Engineer: The target is thiamine-binding protein domain-containing protein: MLASFTILPFGVGEELKEHVAAVVALVADSGMDYRLGAMQTTIEGEQAEVMALIMRCHELMMERAPRVLTSITMDDRRGATGRLRGKVSDVEDVLLRGLEHE

The starting antibody Fv, with heavy (HC) and light (LC) chains each numbered sequentially, is: VH: QVQLVQSGAEVKKPGSSVKVSCKASGGTSKYATINWVRQAPGQGLEWMGGILLGNGKTNYAQKFQGRVTITADKSTSTAYMELSSLRSEDTAVYYCARSNILKLPGDKDVDVWGQGTTVTVSS VL: QSVLTQPPSASGTPGQRVTISCSGSSSKVDLPRANWYQQLPGTAPKLLIYDYNKRASGVPDRFSGSKSGTSASLAISGLQSEDEADYYCAAFDYIGSRWVFGGGIKLTVL

The predicted pose of the binder on its target:
Amino acid sequence: MLASFTILPFGVGEELKEHVAAVVALVADSGMDYRLGAMQTTIEGEQAEVMALIMRCHELMMERAPRVLTSITMDDRRGATGRLRGKVSDVEDVLLRGLEHE
Amino acid sequence: QVQLVQSGAEVKKPGSSVKVSCKASGGTSKYATINWVRQAPGQGLEWMGGILLGNGKTNYAQKFQGRVTITADKSTSTAYMELSSLRSEDTAVYYCARSNILKLPGDKDVDVWGQGTTVTVSS
Amino acid sequence: QSVLTQPPSASGTPGQRVTISCSGSSSKVDLPRANWYQQLPGTAPKLLIYDYNKRASGVPDRFSGSKSGTSASLAISGLQSEDEADYYCAAFDYIGSRWVFGGGIKLTVL
Repeated sequence: MLASFTILPFGVGEELKEHVAAVVALVADSGMDYRLGAMQTTIEGEQAEVMALIMRCHELMMERAPRVLTSITMDDRRGATGRLRGKVSDVEDVLLRGLEHE
Repeated sequence: QVQLVQSGAEVKKPGSSVKVSCKASGGTSKYATINWVRQAPGQGLEWMGGILLGNGKTNYAQKFQGRVTITADKSTSTAYMELSSLRSEDTAVYYCARSNILKLPGDKDVDVWGQGTTVTVSS
Repeated sequence: QSVLTQPPSASGTPGQRVTISCSGSSSKVDLPRANWYQQLPGTAPKLLIYDYNKRASGVPDRFSGSKSGTSASLAISGLQSEDEADYYCAAFDYIGSRWVFGGGIKLTVL
């Protein structure tokens, strides 16, 4: 399963950066394949593992903020693995072929 | 139930190294960490470092950086902690502890400790 | 460096309720998910409480955890002589990617 998620805390003032750093550290320390994006974090793994990590991140933020909005997009393809880098590479290949080759 | 079995007690001279093993029985998860915690006589618990079993990534306490090396052998389900340049203040009981960053539905063992390994550093 | 502070000792009589505190000196330590460990003399630490209020498997319900502000608490109701032990709080420092232990508290049952 490939999933992207965002975690938006409300009511946290100047400590926002520390709370985001906690979530990022949790993802990085989980051992799951991940990519940090400007707008969202993308992870890849077995369905139960992906959902457990996202819920863990949500709960971590709920301990630090009175309200948390978490958005999840799941892109699940039967039998596929290694899609985290392949998906980004496919888009880059299309753009690069149109602009320049080597 | 998961159990951690550590290697036996060791007596070492100052300036030498010690390598303590920690074998997990009952399987391991790639989301598990093995942490090393020591306790000097009459003192509290002190975290030394840990290793994530899934990718071998290590983190060390600053106090031990450069003296401690933590490794894991996935084929034997065994983690190792090696402490070099031993001093008398390194005399302690050394524990390994497993914890899971992710708890999947049905998981029961959140945190499991080995029996401890006494390391005595004396001249 | 992040520090977890515990009183050095506590005491109670059998049947009493005792509360043991743990406080952080820094907001970077994850006290809302603090663990509590019991260490009987000559034994390895044993997990009692995780995520501040969840009992580990096989732990009696007379052990309970709570939190308030920057503090975590372990309560022991119906105190028994076998509860005489050292008690440690621990929390993860997510900025430093390390575990932090409190100094421990010796509980004496009189």

Analyst: Every structure and binding effect here is computed rather than measured.

Engineer: The first round changes HC L to I at position 102 and LC R to F at position 33. What happens?

Analyst: HC L102, in CDR-H3, rests on target L53. LC R33, in CDR-L1, forms a salt bridge with target E59 but lies against the similarly charged R56. With both substitutions, predicted binding is stronger, and this becomes the baseline. HC I102 meets target E49, while LC F33 spreads across the target's helical R56, E59, L60 and E63. Relieving repulsion and adding a flat packing surface may help, though neither substitution is isolated.

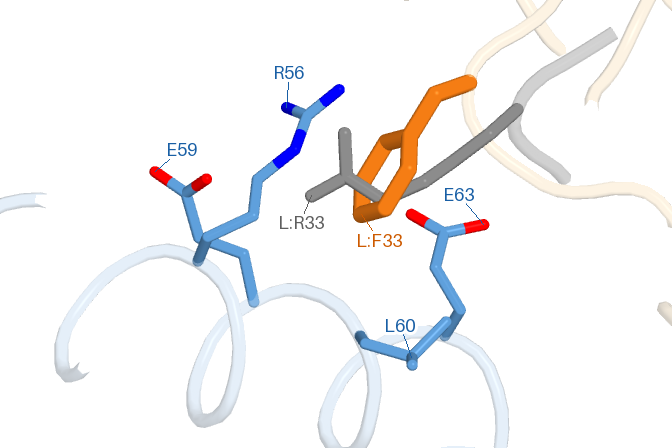
LC R to F at position 33, old side chain gray and new orange, with target R56, E59, L60 and E63 in blue. Throughout, dashed lines are the polar contacts of just the one model drawn; the text counts only contacts that most of the models share.

Engineer: What about LC K to R at position 28 with F to S at position 33?

Analyst: LC K28 pairs with target E15 and E18, and LC F33 covers the helical patch. Predicted binding is weaker, so the baseline stays. The arginine only grazes target E15, and the serine hardly reaches E63. Lost salt bridges and lost packing could both contribute.

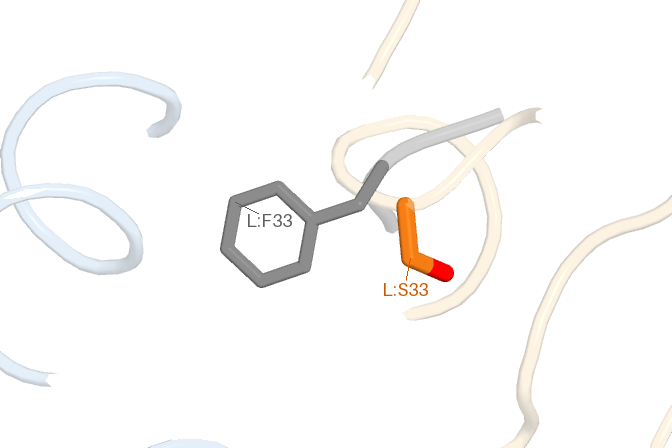
LC F to S at position 33, with the old binder overlaid on the new pose.

Engineer: And LC Y to N at position 52?

Analyst: This CDR-L2 tyrosine leans on target E63 and hydrogen-bonds to it. The substitution strengthens predicted binding and is carried forward. Asparagine keeps the bond, while HC I102 gains contact with target A52 and LC I95 with target A21. Some other packing is lost, but the smaller residue may let the antibody settle better.

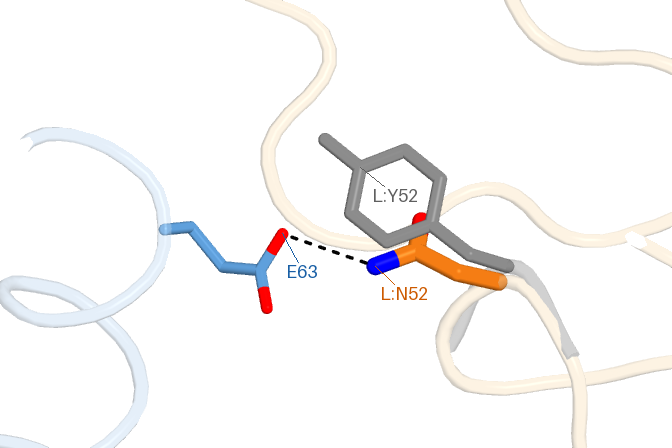
LC Y to N at position 52 beside target E63, with the old binder overlaid on the new pose.

Engineer: Next, HC K to R at position 30 and LC Y to F at position 94?

Analyst: HC K30 brushes target E49, and LC Y94, in CDR-L3, sits against target A22, L26 and L60. Predicted binding is about the same, and neither is kept. The arginine hydrogen-bonds to the backbone of target G31. Phenylalanine preserves the nonpolar contacts, suggesting the hydroxyl is dispensable.

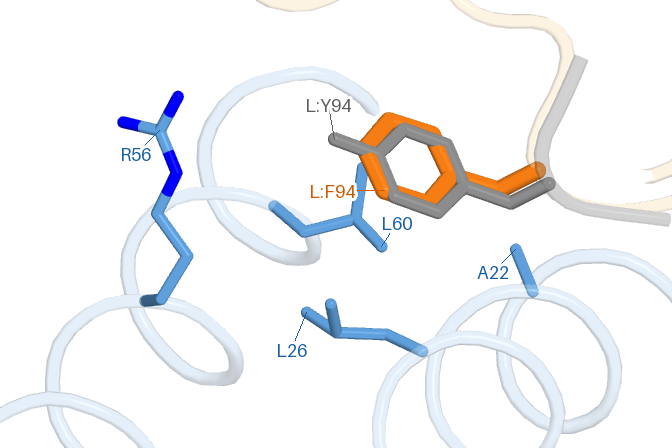
LC Y to F at position 94, with target A22, L26, R56 and L60.

Engineer: How about HC Y to N at position 31 with I to A at position 101?

Analyst: HC Y31, in CDR-H1, touches target M32 and E49 and hydrogen-bonds to the latter. HC I101 contacts target S30. The pair gives weaker predicted binding and is dropped. Both new residues touch target S30, but the tyrosine's interactions vanish, as does the bond from LC N52 to target E63. Those losses plausibly explain it.

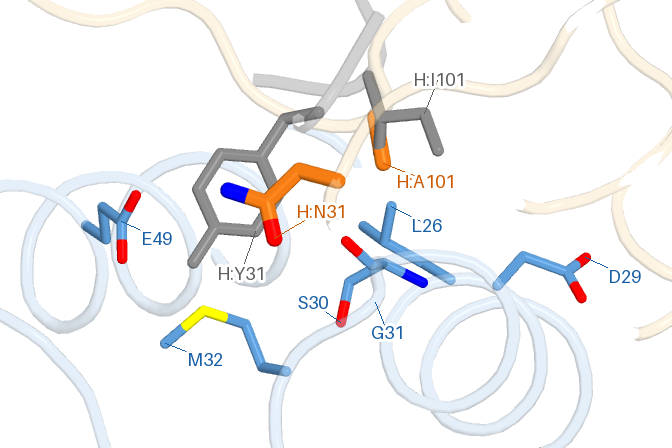
HC Y to N at position 31 and I to A at position 101, with target residues including S30, M32 and E49.

Engineer: What does LC F to P at position 33 do?

Analyst: It replaces the ring lying across target R56, E59, L60 and E63. Predicted binding is much weaker. Proline retains only E63, and LC D30 loses its salt bridge to target R64. Proline covers less surface and may also distort the loop.

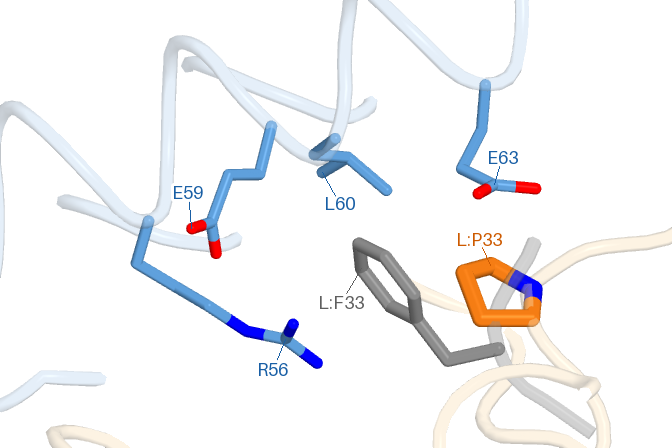
LC F to P at position 33, with target R56, E59, L60 and E63.

Engineer: And HC K to I at position 57 with LC F to Y at position 33?

Analyst: HC K57, in CDR-H2, makes a salt bridge with target D29, while LC F33 occupies its helical patch. This round weakens predicted binding greatly. Isoleucine makes no lasting contact. Tyrosine keeps target R56, L60 and E63 and bonds to the L60 backbone, but leaves E59. The missing salt bridge may be costly, though the added hydroxyl could also be responsible.

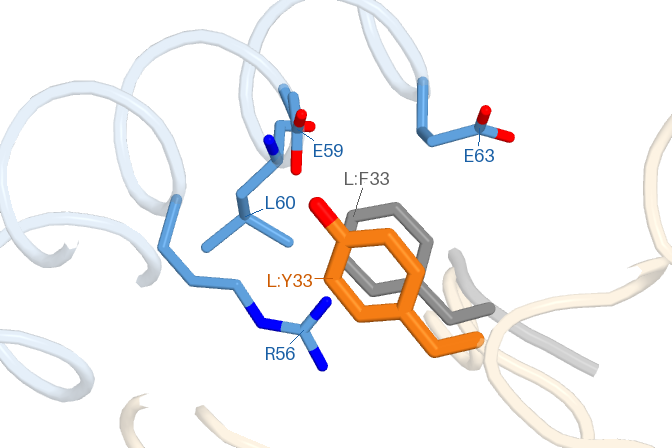
LC F to Y at position 33, with target R56, E59, L60 and E63.

Engineer: What about LC N to K at position 52?

Analyst: The asparagine hydrogen-bonds to target E63. With lysine, binding is predicted to be weaker, so asparagine stays. Lysine both packs against E63 and forms a salt bridge with it, so the contacts don't explain the result.

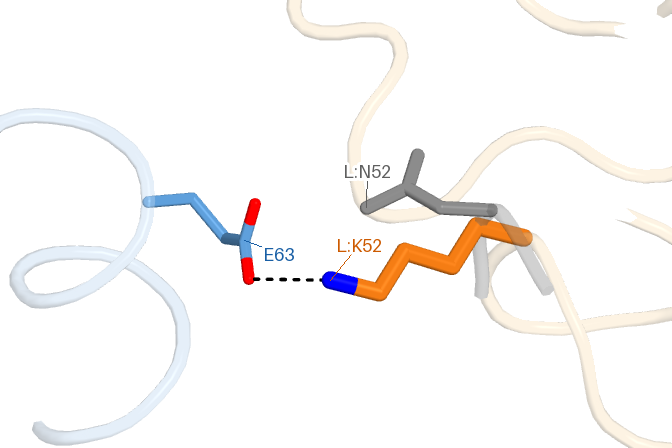
LC N to K at position 52 beside target E63.

Engineer: And LC D to E at position 30?

Analyst: This CDR-L1 aspartate lies against target R64 in a salt bridge. Predicted binding is essentially unchanged, and the baseline stands. Glutamate has no steady partner, which suggests the bridge contributes little on balance.

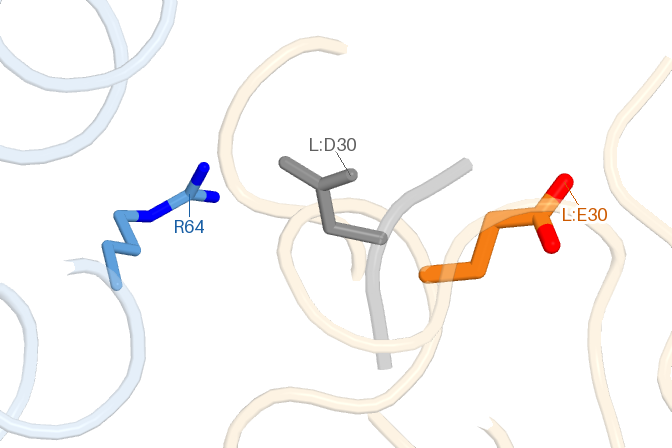
LC D to E at position 30, with target R64.

Engineer: How does HC L to S at position 52 fare with LC F to W at position 33?

Analyst: HC L52 skims target D29, S30 and G31, and LC F33 spans target R56, E59, L60 and E63. Predicted binding holds about level, so neither is adopted. Tryptophan covers the same residues, and serine bonds to the backbone of target D29, while hydrogen bonds elsewhere come and go. A larger aromatic seems tolerable, at least in this pairing.

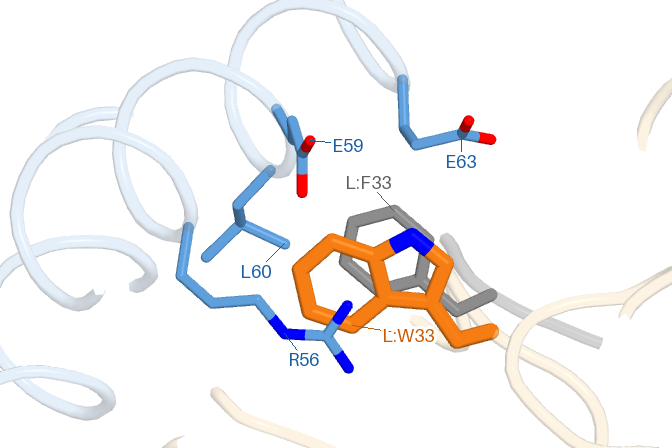
LC F to W at position 33, with target R56, E59, L60 and E63.

Engineer: Next, HC I to H at position 101 and LC F to V at position 33?

Analyst: HC I101 rests on target S30, and LC F33 on the helix. Predicted binding comes out far weaker. Histidine shifts to target D29, while valine scarcely reaches L60 and E63. Valine is probably too short, although histidine may share the blame.

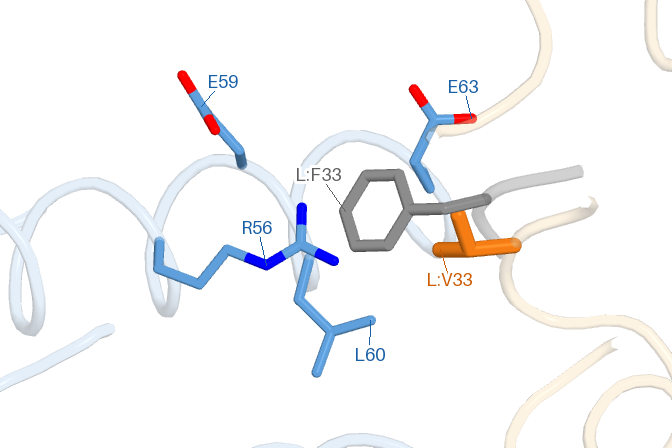
LC F to V at position 33, with target R56, E59, L60 and E63.

Engineer: What about HC Y to L at position 31?

Analyst: Tyrosine contacts target M32 and E49, with a hydrogen bond to E49. Leucine weakens predicted binding. It still touches E49 but loses the bond and M32, so hydrophobic bulk alone appears insufficient.

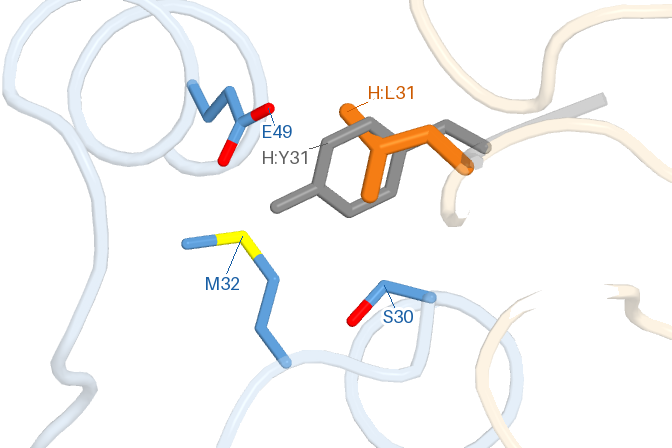
HC Y to L at position 31, with target S30, M32 and E49.

Engineer: And HC Y to Q at position 31?

Analyst: The same tyrosine contacts are at stake, and predicted binding is weaker than the baseline's. Glutamine only brushes target S30, M32 and E49. A flexible polar chain apparently cannot replace a ring that packs while positioning a hydroxyl.

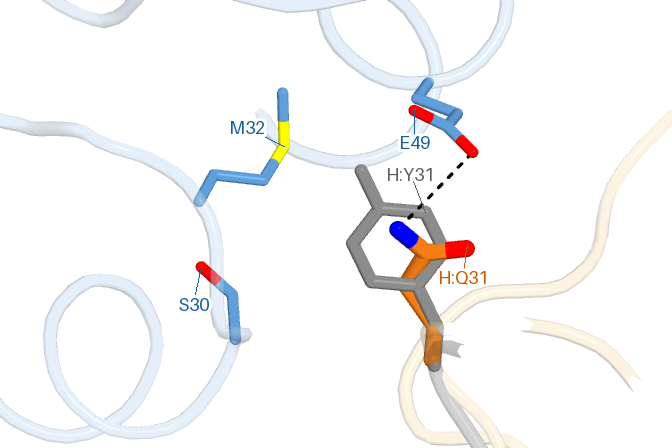
HC Y to Q at position 31, with target S30, M32 and E49.

Engineer: What follows from LC L to I at position 31 with F to L at position 33?

Analyst: LC L31 has no stable target contact, whereas LC F33 covers the helical patch. Together the substitutions make predicted binding weaker. LC I31 remains unengaged, and LC L33 holds only target E63. Reduced coverage is the likelier cause, though it is not isolated.

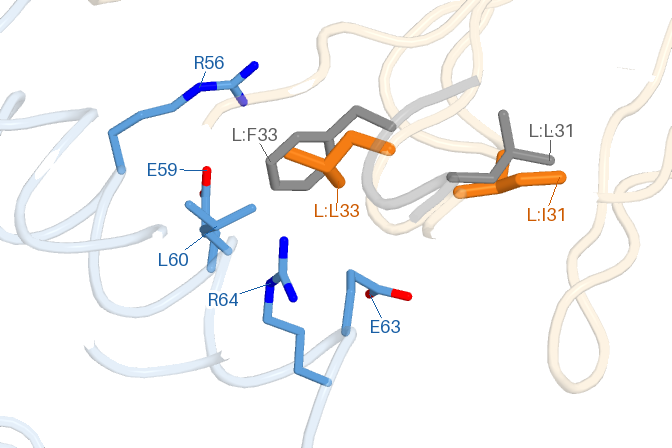
LC F to L at position 33 and L to I at position 31, with target R56, E59, L60, E63 and R64.

Engineer: And LC F to N at position 33?

Analyst: Again the ring on target R56, E59, L60 and E63 is replaced. Much weaker binding is predicted. Asparagine makes only glancing contact, and salt bridges disappear from LC D30 to target R64 and from LC K67 to target E63. The ring may support neighboring interactions as well as its own.

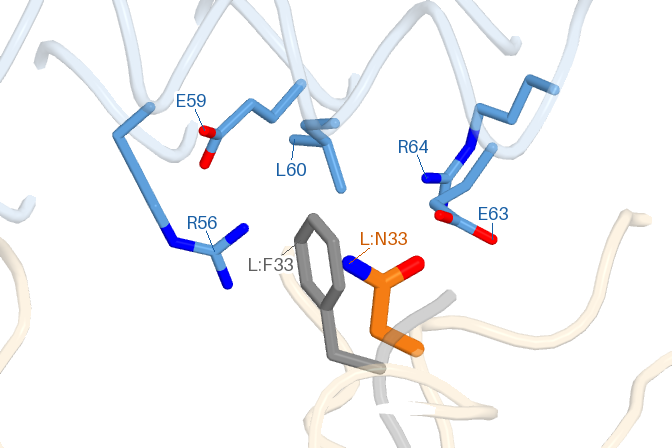
LC F to N at position 33, with target R56, E59, L60, E63 and R64.

Engineer: Which design ranks best overall?

Analyst: The baseline from round three, carrying HC I102, LC F33 and LC N52. Its predicted binding is much stronger than the start's, with moderate confidence in the modelled interface. Its sequence is: VH: QVQLVQSGAEVKKPGSSVKVSCKASGGTSKYATINWVRQAPGQGLEWMGGILLGNGKTNYAQKFQGRVTITADKSTSTAYMELSSLRSEDTAVYYCARSNIIKLPGDKDVDVWGQGTTVTVSS VL: QSVLTQPPSASGTPGQRVTISCSGSSSKVDLPFANWYQQLPGTAPKLLIYDNNKRASGVPDRFSGSKSGTSASLAISGLQSEDEADYYCAAFDYIGSRWVFGGGIKLTVL

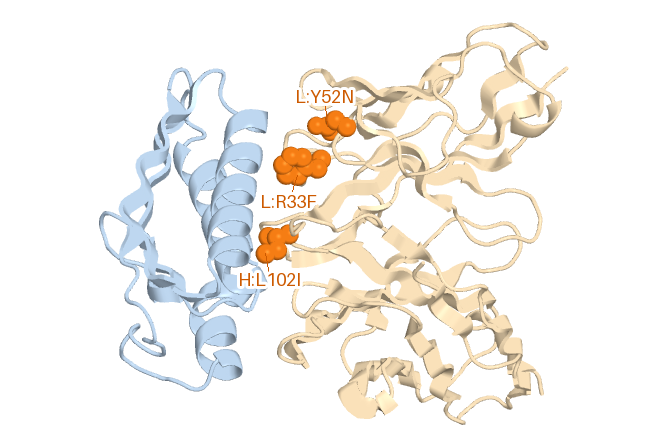
The final complex, target pale blue and binder pale orange, with side chains that differ from the start as orange spheres.

Engineer: What does this target want from a binder?

Analyst: The predictions favor an aromatic ring at LC 33 across target R56, E59, L60 and E63, with phenylalanine best supported and tryptophan a possible alternative. They favor tyrosine at HC 31 against target M32 and E49, and a compact asparagine at LC 52 bonding to target E63. Less directly, they support lysine at HC 57 near target D29, isoleucines at HC 101 and 102, and an aromatic at LC 94 on target A22, L26 and L60. They disfavor small or aliphatic residues at LC 33, leucine or amides at HC 31, and lysine at LC 52, despite its complementary charge.